A tryptophan lies on a β-strand of RsfS, the ribosomal silencing factor from Bacteroidota, offering a broad aromatic face to a binding partner. Our 80-residue minibinder starts with its second helix across that tryptophan, while its first helix and a connecting loop touch the target nearby. All structures and binding effects here are computed; none are measured.

Target sequence: MTGIDLWEFHVAVKNHDIHMNSEALSNIVVKGMQERKAQDITILDLTAVKNAVADYFVICSATSDTQADSISESIEKFVHKEANEKPWMTEGKNNKEWILIDFANVVAHVFKNDKRDHYNLESLWGDAKIIEVESV

Starting binder: MKREERRERREELLEELQDVLDAIETSEEKAIELWKKMEEEPGDPEDSPYEIPIKALVLFIKRDSKIAAPLIEELKELEQ

The predicted pose of the binder on its target:
């Protein structure tokens, strides 16, 4: 596989930054998580954090491997349908302890609930504003 | 393209490139710090609480490095 397809994707996302603002995209990710009843949905607002890798992280917990898969598929479906965007990359679908879905300015994280506190990923960006999403 | 428009675009690209490089450096520094903590922990590295955070930071470095390349190419095109 050449890098040409990845290159064209990166250029389109970064050089033409016209698809959807990051806050709106983060809310679509939340909708995808809520559709499959994800637990403890949290938005990390990184827009004021210097040198951040994204504008928002959206993090949630799943009770099982099956639910984690279902949540990740729902996120991709909602983002594709409402924002016409595909993930730049996904990681972790094999072992399901942590699934990363990278939409460039917004990154979704789905953790098995017994692993969320163990890895404590959200502490790496301690300057982030934390927004707890209310349970439905 | 007029000279003023070219200068403005060049300054814009340099600022974007600097932001990307700063994000890479920050991710590298965090990854190195976590790697040192993982080396100091007794036990199996596969069970380390630092494994996934380090992997995430490496993935972000890889993505950001790929973002920098087209910025550099456009800067080259602006040179006469």
């Amino acid at each position: 596989m050449t890098g040409i397809d990845l290159w064209e994707f990166h250029v389109a996302v970064k050089n033409h930054d016209i698809h959807m603002n990051s806050e709106a995209l983060s809310n679509i990710v939340v909708k995808g998580m809520q559709e499959r009843k994800a637990q403890d949905i949290t938005i990390l607002d990184l827009t004021a954090v210097k040198n951040a890798v994204a504008d928002y992280f959206v993090i949630c917990s799943a009770t099982s491997d099956t639910q984690a898969d279902s949540i990740s598929e729902s996120i991709e479906k909602f983002v594709h349908k409402e924002a016409n965007e595909k993930p730049w990359m996904t990681e972790g679908k094999n072992n399901k302890e942590w699934i990363l879905i990278d939409f460039a300015n917004v990154v979704a994280h789905v953790f098995k609930n017994d692993k969320r506190d163990h890895y404590n990923l959200e502490s790496l960006w301690g300057d982030a504003k934390i927004i707890e999403v209310e349970s439905v | 393209m007029k000279r003023e428009e070219r200068r403005e675009r060049r300054e814009e690209l340099l600022e974007e490139l600097q932001d990307v490089l700063d994000a890479i450096e920050t991710s590298e520094e965090k990854a190195i710090e976590l790697w040192k903590k993982m080396e100091e922990e007794p036990g199996d590295p596969e069970d380390s609480p630092y494994e996934i955070p380090i992997k995430a930071l490496v993935l972000f470095i890889k993505r950001d490095s790929k973002i920098a390349a087209p910025l550099i190419e456009e800067l080259k095109e602006l040179e006469q």

Each mutant is built on, and compared with, the best design so far, which we call the template.

Is the Leu34Met/Glu73Ala mutant predicted to bind worse than the template?

Result: No, it is about equivalent, and the template stays. On the first helix, methionine rests against target Leu124 as leucine did, one greasy side chain standing in for another. Position 73, on the second helix, makes no lasting contact either way.

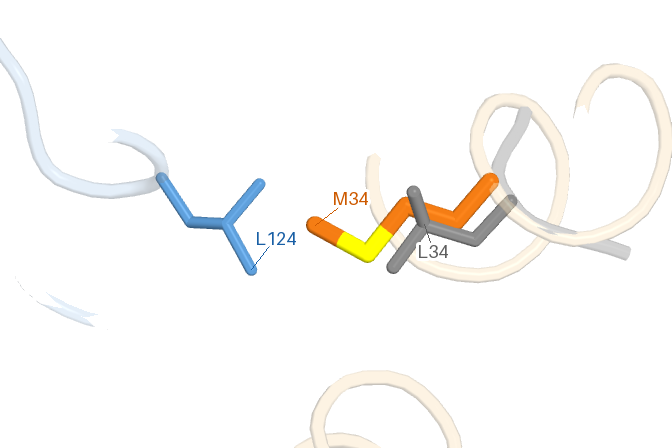
Leu34Met beside target Leu124, with the old side chain gray, the new one orange and target residues blue. These views use one predicted model apiece and draw its polar contacts as dashes; the discussion ignores those that don't recur across predictions.

Does predicted binding get better or worse with Leu59Lys?

Result: Worse, most likely. This second-helix leucine lies against target Met89 and Glu91. Lysine might seem a good partner for the glutamate, but the mutant cannot be placed reliably on the target. Losing nonpolar contact with the methionine may be the cost.

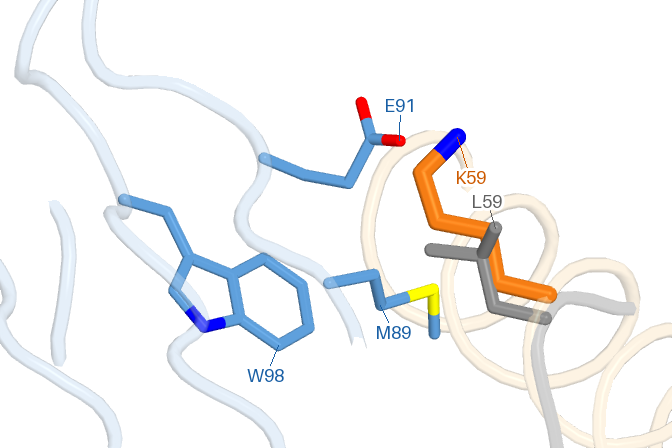
Leu59Lys with target Met89, Glu91 and Trp98.

Does Pro49Leu/Pro53Phe/Phe60Met/Arg63Leu make the modelled binder stickier?

Result: No, far less sticky, with no dependable binding geometry. In the template, loop residue Pro49 touches target His118. Along the second helix, Pro53 meets target Tyr119 and Leu121, Phe60 covers a hydrophobic patch, and Arg63 forms a salt bridge with target Asp102. Any of these changes could be responsible.

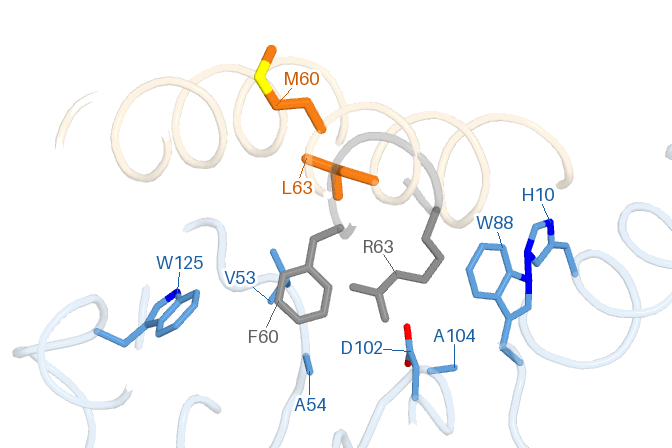
Arg63Leu and Phe60Met overlaid on the earlier pose, near target Val53, Trp88 and Asp102.

Is Leu59Glu expected to bind worse than the template?

Result: Yes, it is worse, and its placement is uncertain. Glutamate could repel target Glu91, but lysine loses here too. The simpler inference is that the spot beside target Met89 prefers a hydrophobic side chain to either charge.

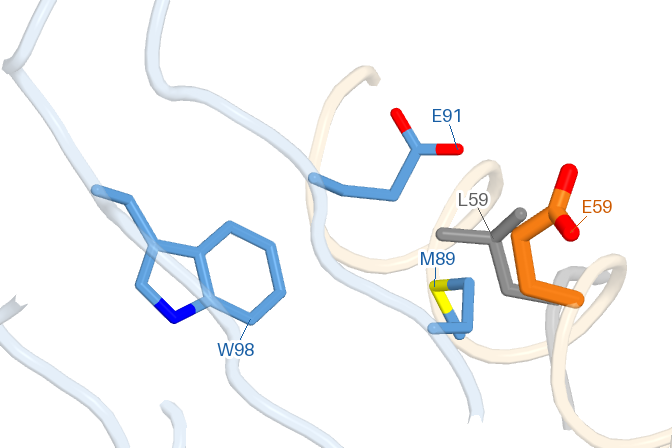
Leu59Glu with target Met89, Glu91 and Trp98.

Does Lys55Phe strengthen or weaken predicted binding?

Result: Most likely neither, so lysine stays. From the second helix, it touches target Trp98 and forms a salt bridge with target Glu91. Phenylalanine keeps only the tryptophan contact, suggesting that the bridge is dispensable or that aromatic packing compensates.

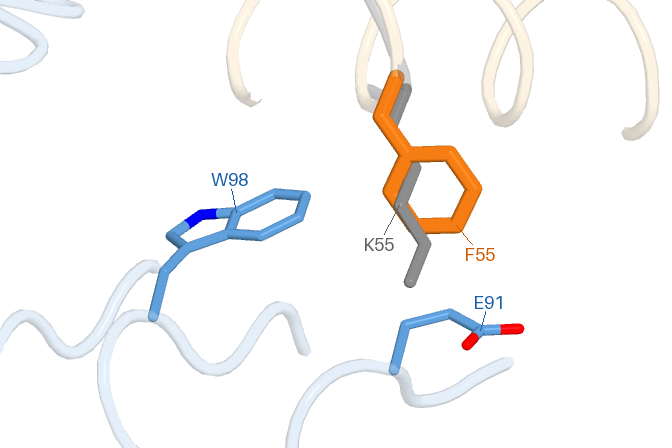
Lys55Phe with target Glu91 and Trp98.

Is the binder predicted to be stickier with Ser48Asp/Arg63Ser/Lys66Glu/Leu71Ser?

Result: No, much less sticky, and no convincing complex emerges. In the template, binder Ser48 and Lys66 only graze the target, and Leu71 has no steady contact. That makes Arg63 the leading suspect: serine is too short and lacks the charge to replace its salt bridge and its hydrogen bonds to the backbone of target Val53 and Ala104.

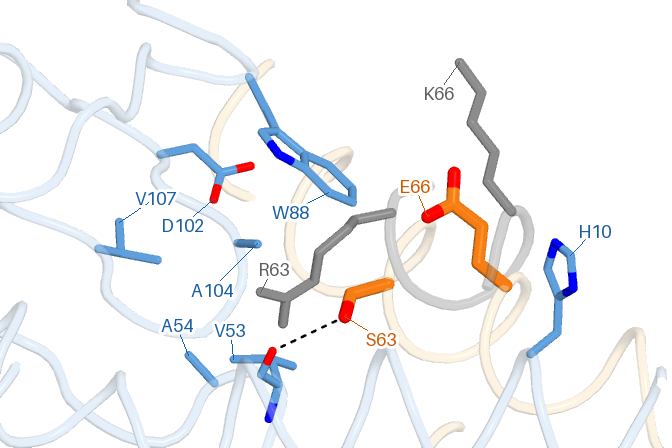
Arg63Ser and Lys66Glu near target Val53, Trp88, Asp102 and Ala104.

Is Pro53Leu a worse binder than the template in the model?

Result: Yes, it is worse, with no trustworthy pose. The proline sits early in the second helix, against target Tyr119 and Leu121. Leucine is also nonpolar, so the proline's compact shape or backbone constraint probably matters.

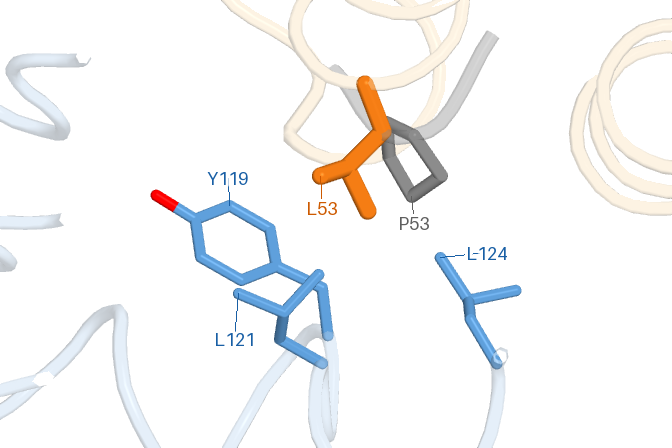
Pro53Leu with target Tyr119, Leu121 and Leu124.

Which way does predicted binding move with Leu34Ile/Lys55Met/Ile67Val/Leu71Phe?

Result: Down, most likely, and the binder's position becomes uncertain. The mutations alter the contact with target Leu124, remove the salt bridge to target Glu91, and change two peripheral second-helix residues. Binder positions 34 and 55 have each tolerated another substitution, so the contacts offer no clear culprit.

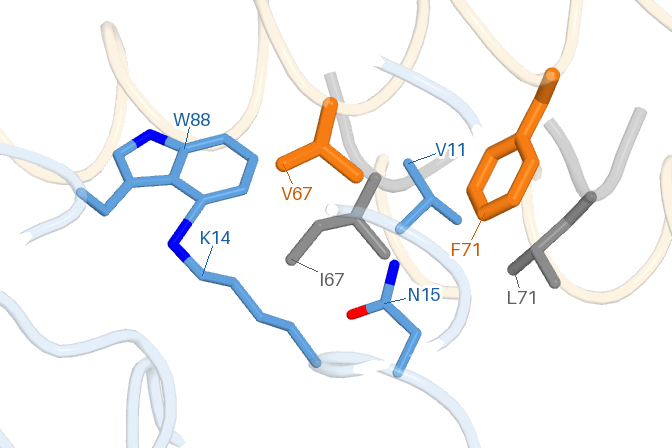
Ile67Val and Leu71Phe near target Val11, Lys14, Asn15 and Trp88.

Does Lys30Met make the modelled binder stickier?

Result: Yes, stickier, and this becomes the template. The first-helix lysine donates a hydrogen bond to the backbone of target Leu124. Methionine instead nestles against target Leu124 and Trp125, and covering these nonpolar side chains appears to be worth more than the lost bond.

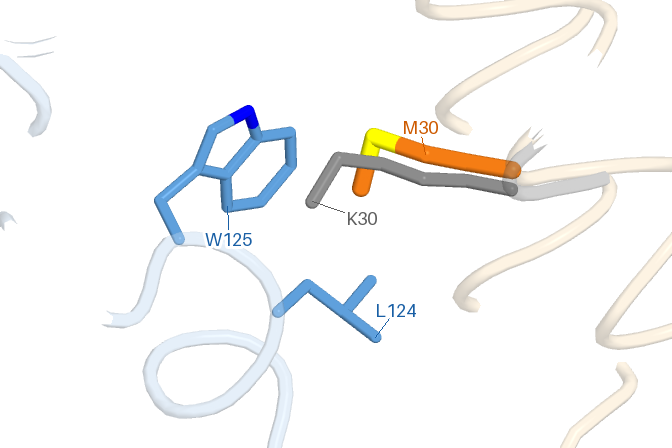
Lys30Met with target Leu124 and Trp125.

Is Ser27Asn/Asp47Ser predicted to bind worse than the template?

Result: Yes, it is worse. Position 27, on the first helix, still just brushes target Val53, and loop position 47 keeps its backbone hydrogen bond to target His118. The binder shifts and its Leu57 reaches target Leu124, but these contacts do not explain the decline.

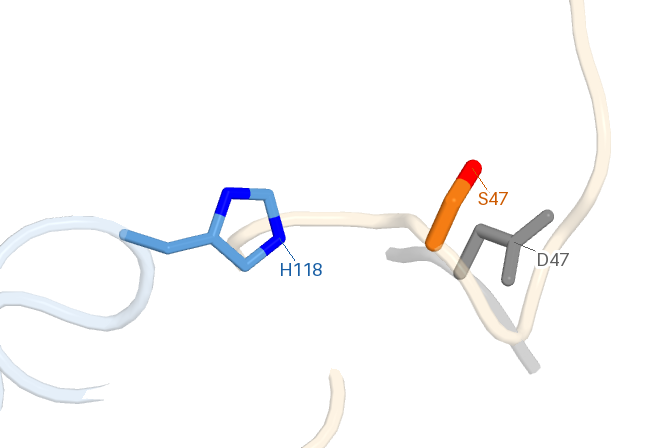
Asp47Ser beside target His118.

Does expected binding get better or worse with Phe60Leu/Lys66Glu?

Result: Better, most likely, and both mutations carry forward. Leucine retains contact with target Val53, Phe57 and Val107, giving up Leu100. Glutamate accepts a hydrogen bond from target Trp88, which lysine only grazed. Elsewhere, binder Ala23 gains contact with target Val53, and binder Ile52 with target Phe111. Either mutation could drive the improvement.

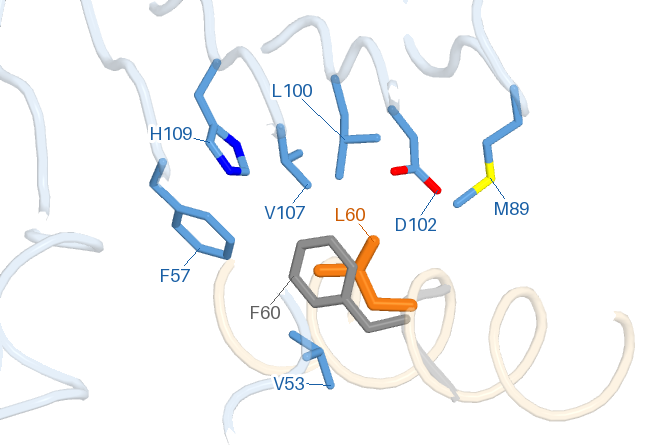
Phe60Leu among target Val53, Phe57, Leu100 and Val107.

Would Glu16Asp/Ala23Gly/Ala56Met/Glu74Asp be stickier, according to the prediction?

Result: No, about equally sticky, so none is kept. On the second helix, Met56 reaches beyond alanine's contact with target Trp98 to Phe57, His109, Leu121 and Trp125. Binder Asp16 adds a hydrogen bond to target His16, and Asp74 sheds a close approach to target Glu8. However, binder Gly23 loses target Val53 and binder Leu57 loses target Trp125, so gains and losses may cancel.

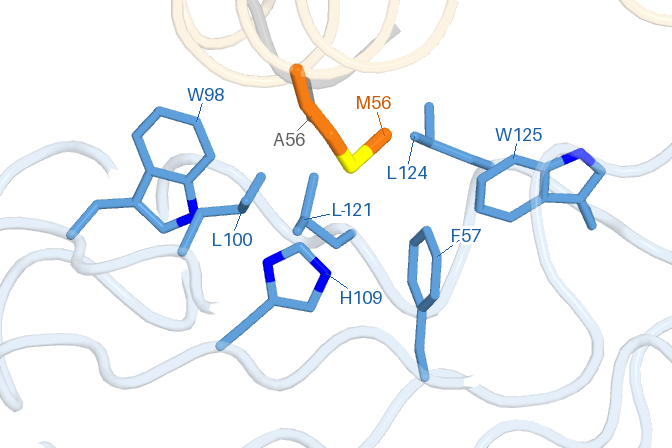
Ala56Met among target Phe57, Trp98, His109, Leu121 and Trp125.

Is Ala23Ile/Pro49Gln/Ala56Met/Ile67Lys predicted to bind worse than the template?

Result: No, it is better, and becomes the new template. Met56 again reaches into the pocket beside target Trp98, while the larger Ile23 touches target Asn51 as well as Val53. Binder Gln49 maintains contact with target His118, and Lys67 keeps target Trp88 but leaves Lys14. Binder Leu57 and Leu60 lose some packing. Pairing Met56 with isoleucine rather than glycine at 23 plausibly helps, though no mutation is tested alone.

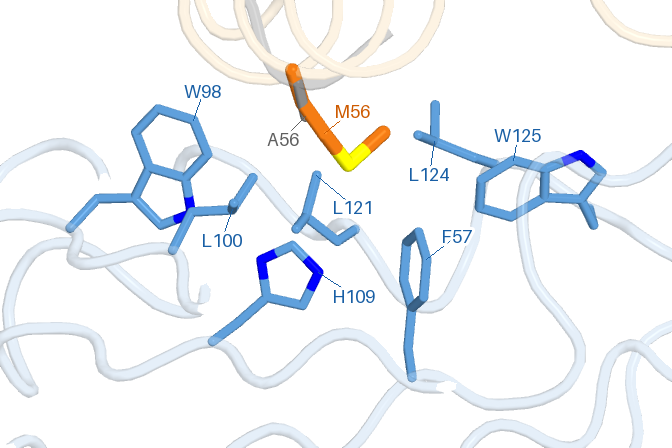
Ala56Met with target Phe57, Trp98, His109 and Leu121.

Does Met56Ile/Arg63Val raise or lower predicted affinity?

Result: It most likely lowers it, by a lot. Isoleucine stays in the pocket, exchanging target Phe57 for Leu100. Valine touches target Trp88 and Met89 but cannot make arginine's salt bridge or hydrogen bonds. That polar loss is the likelier cause, and extra packing by binder Leu60 does not rescue the mutant.

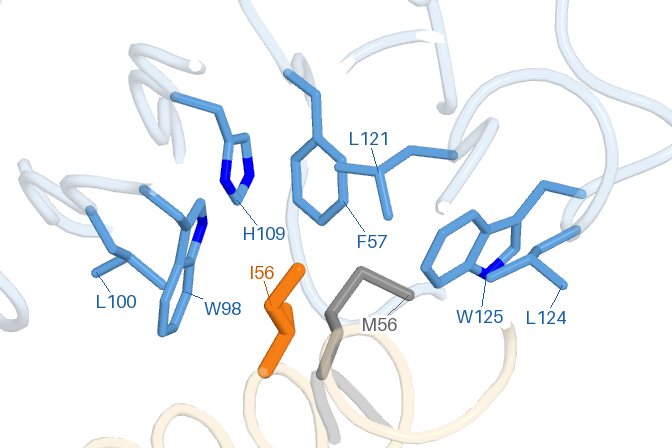
Met56Ile among target Phe57, Trp98, Leu100, His109 and Leu121.

Does Ser27Thr/Asp47Glu/Ile52Val/Pro70Ile make the binder stickier in the model?

Result: Yes, stickier, and the template takes on these mutations. Threonine, with its extra methyl group, settles against target Val53, and Ile70 reaches target Trp88 where proline had no steady contact. Binder Glu47 preserves the backbone bond to target His118, and Val52 still meets target Trp98, Phe111 and Tyr119. The added nonpolar contacts are a reasonable explanation.

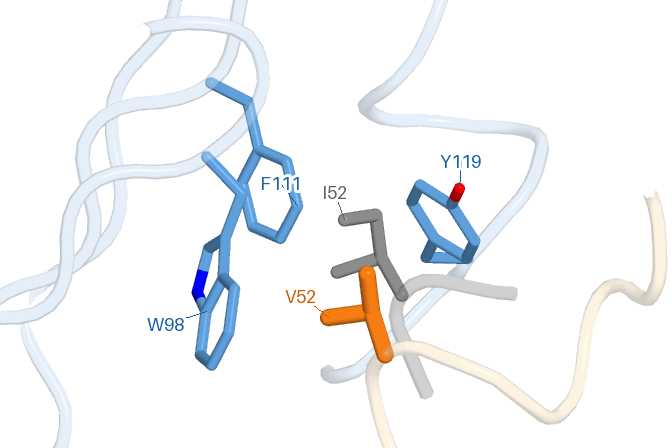
Ile52Val with target Trp98, Phe111 and Tyr119.

Is Glu12Gln/Asp22Tyr/Glu51Ala/Arg63His expected to bind worse than the template?

Result: Yes, far worse, without a reliable pose. Binder Glu12, Asp22 and Glu51 touch the target lightly at most, so suspicion again falls on position 63. Histidine is shorter than arginine and usually neutral, making it a poor partner for target Asp102.

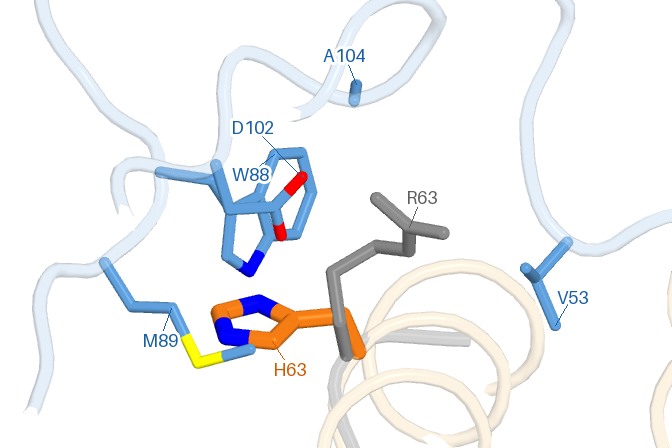
Arg63His overlaid on the earlier pose, near target Val53, Trp88, Asp102 and Ala104.

Does predicted binding get better or worse with Glu8Asp/Asp22Trp/Pro53Gln/Leu60Asn?

Result: Much worse, most likely, with no clear placement. Binder Glu8 and Asp22 are peripheral, but Pro53 lies against target Tyr119, Leu121 and Leu124, and Leu60 against target Val53 and Phe57. Polar amides probably suit these nonpolar surfaces badly, although the bulky new tryptophan could also contribute.

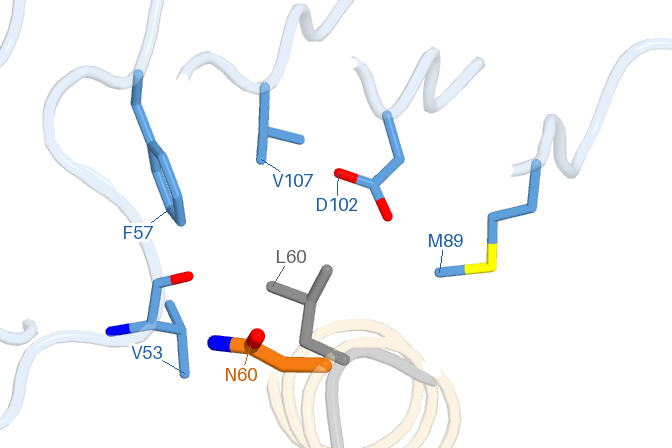
Leu60Asn overlaid on the earlier pose, near target Val53, Phe57 and Val107.

The best design overall combines Lys30Met, Phe60Leu/Lys66Glu, Ala23Ile/Pro49Gln/Ala56Met/Ile67Lys and Ser27Thr/Asp47Glu/Ile52Val/Pro70Ile. It is predicted to bind far better than the starting binder, with a confidently modelled interface.

Final binder: MKREERRERREELLEELQDVLDIIETTEEMAIELWKKMEEEPGDPEESQYEVPIKMLVLLIKRDSEKAAILIEELKELEQ

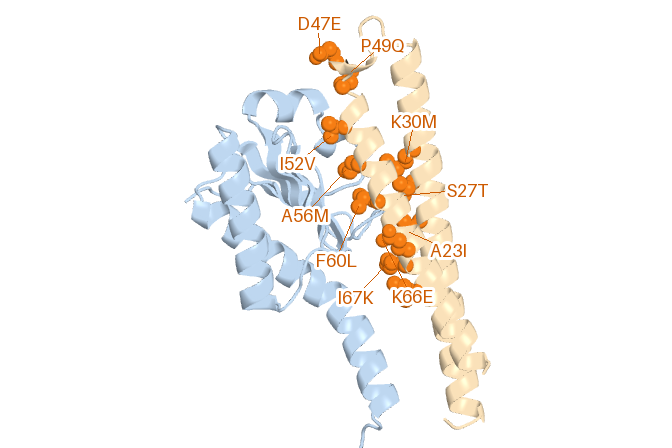
The final complex, with the target pale blue, the binder pale orange and side chains that differ from the start as orange spheres.

The predictions favor a largely hydrophobic second helix across the surface around target Trp98: an aliphatic residue at binder position 52, compact proline at 53, a long methionine at 56, and leucines at 59 and 60. Arg63 appears to anchor this helix to target Asp102 and the nearby backbone, while binder Glu66 and Ile70 engage target Trp88. On the first helix, they favor methionine at 30 against target Leu124 and Trp125, and accommodate isoleucine at 23 and threonine at 27 against target Val53. Residues introduced in groups have less certain individual value.

The predictions argue against either charge at binder position 59, larger side chains at 53 and, more tentatively, a polar residue at 60. Above all, they favor keeping Arg63: it is never mutated alone, but every mutant lacking it is predicted to bind far worse.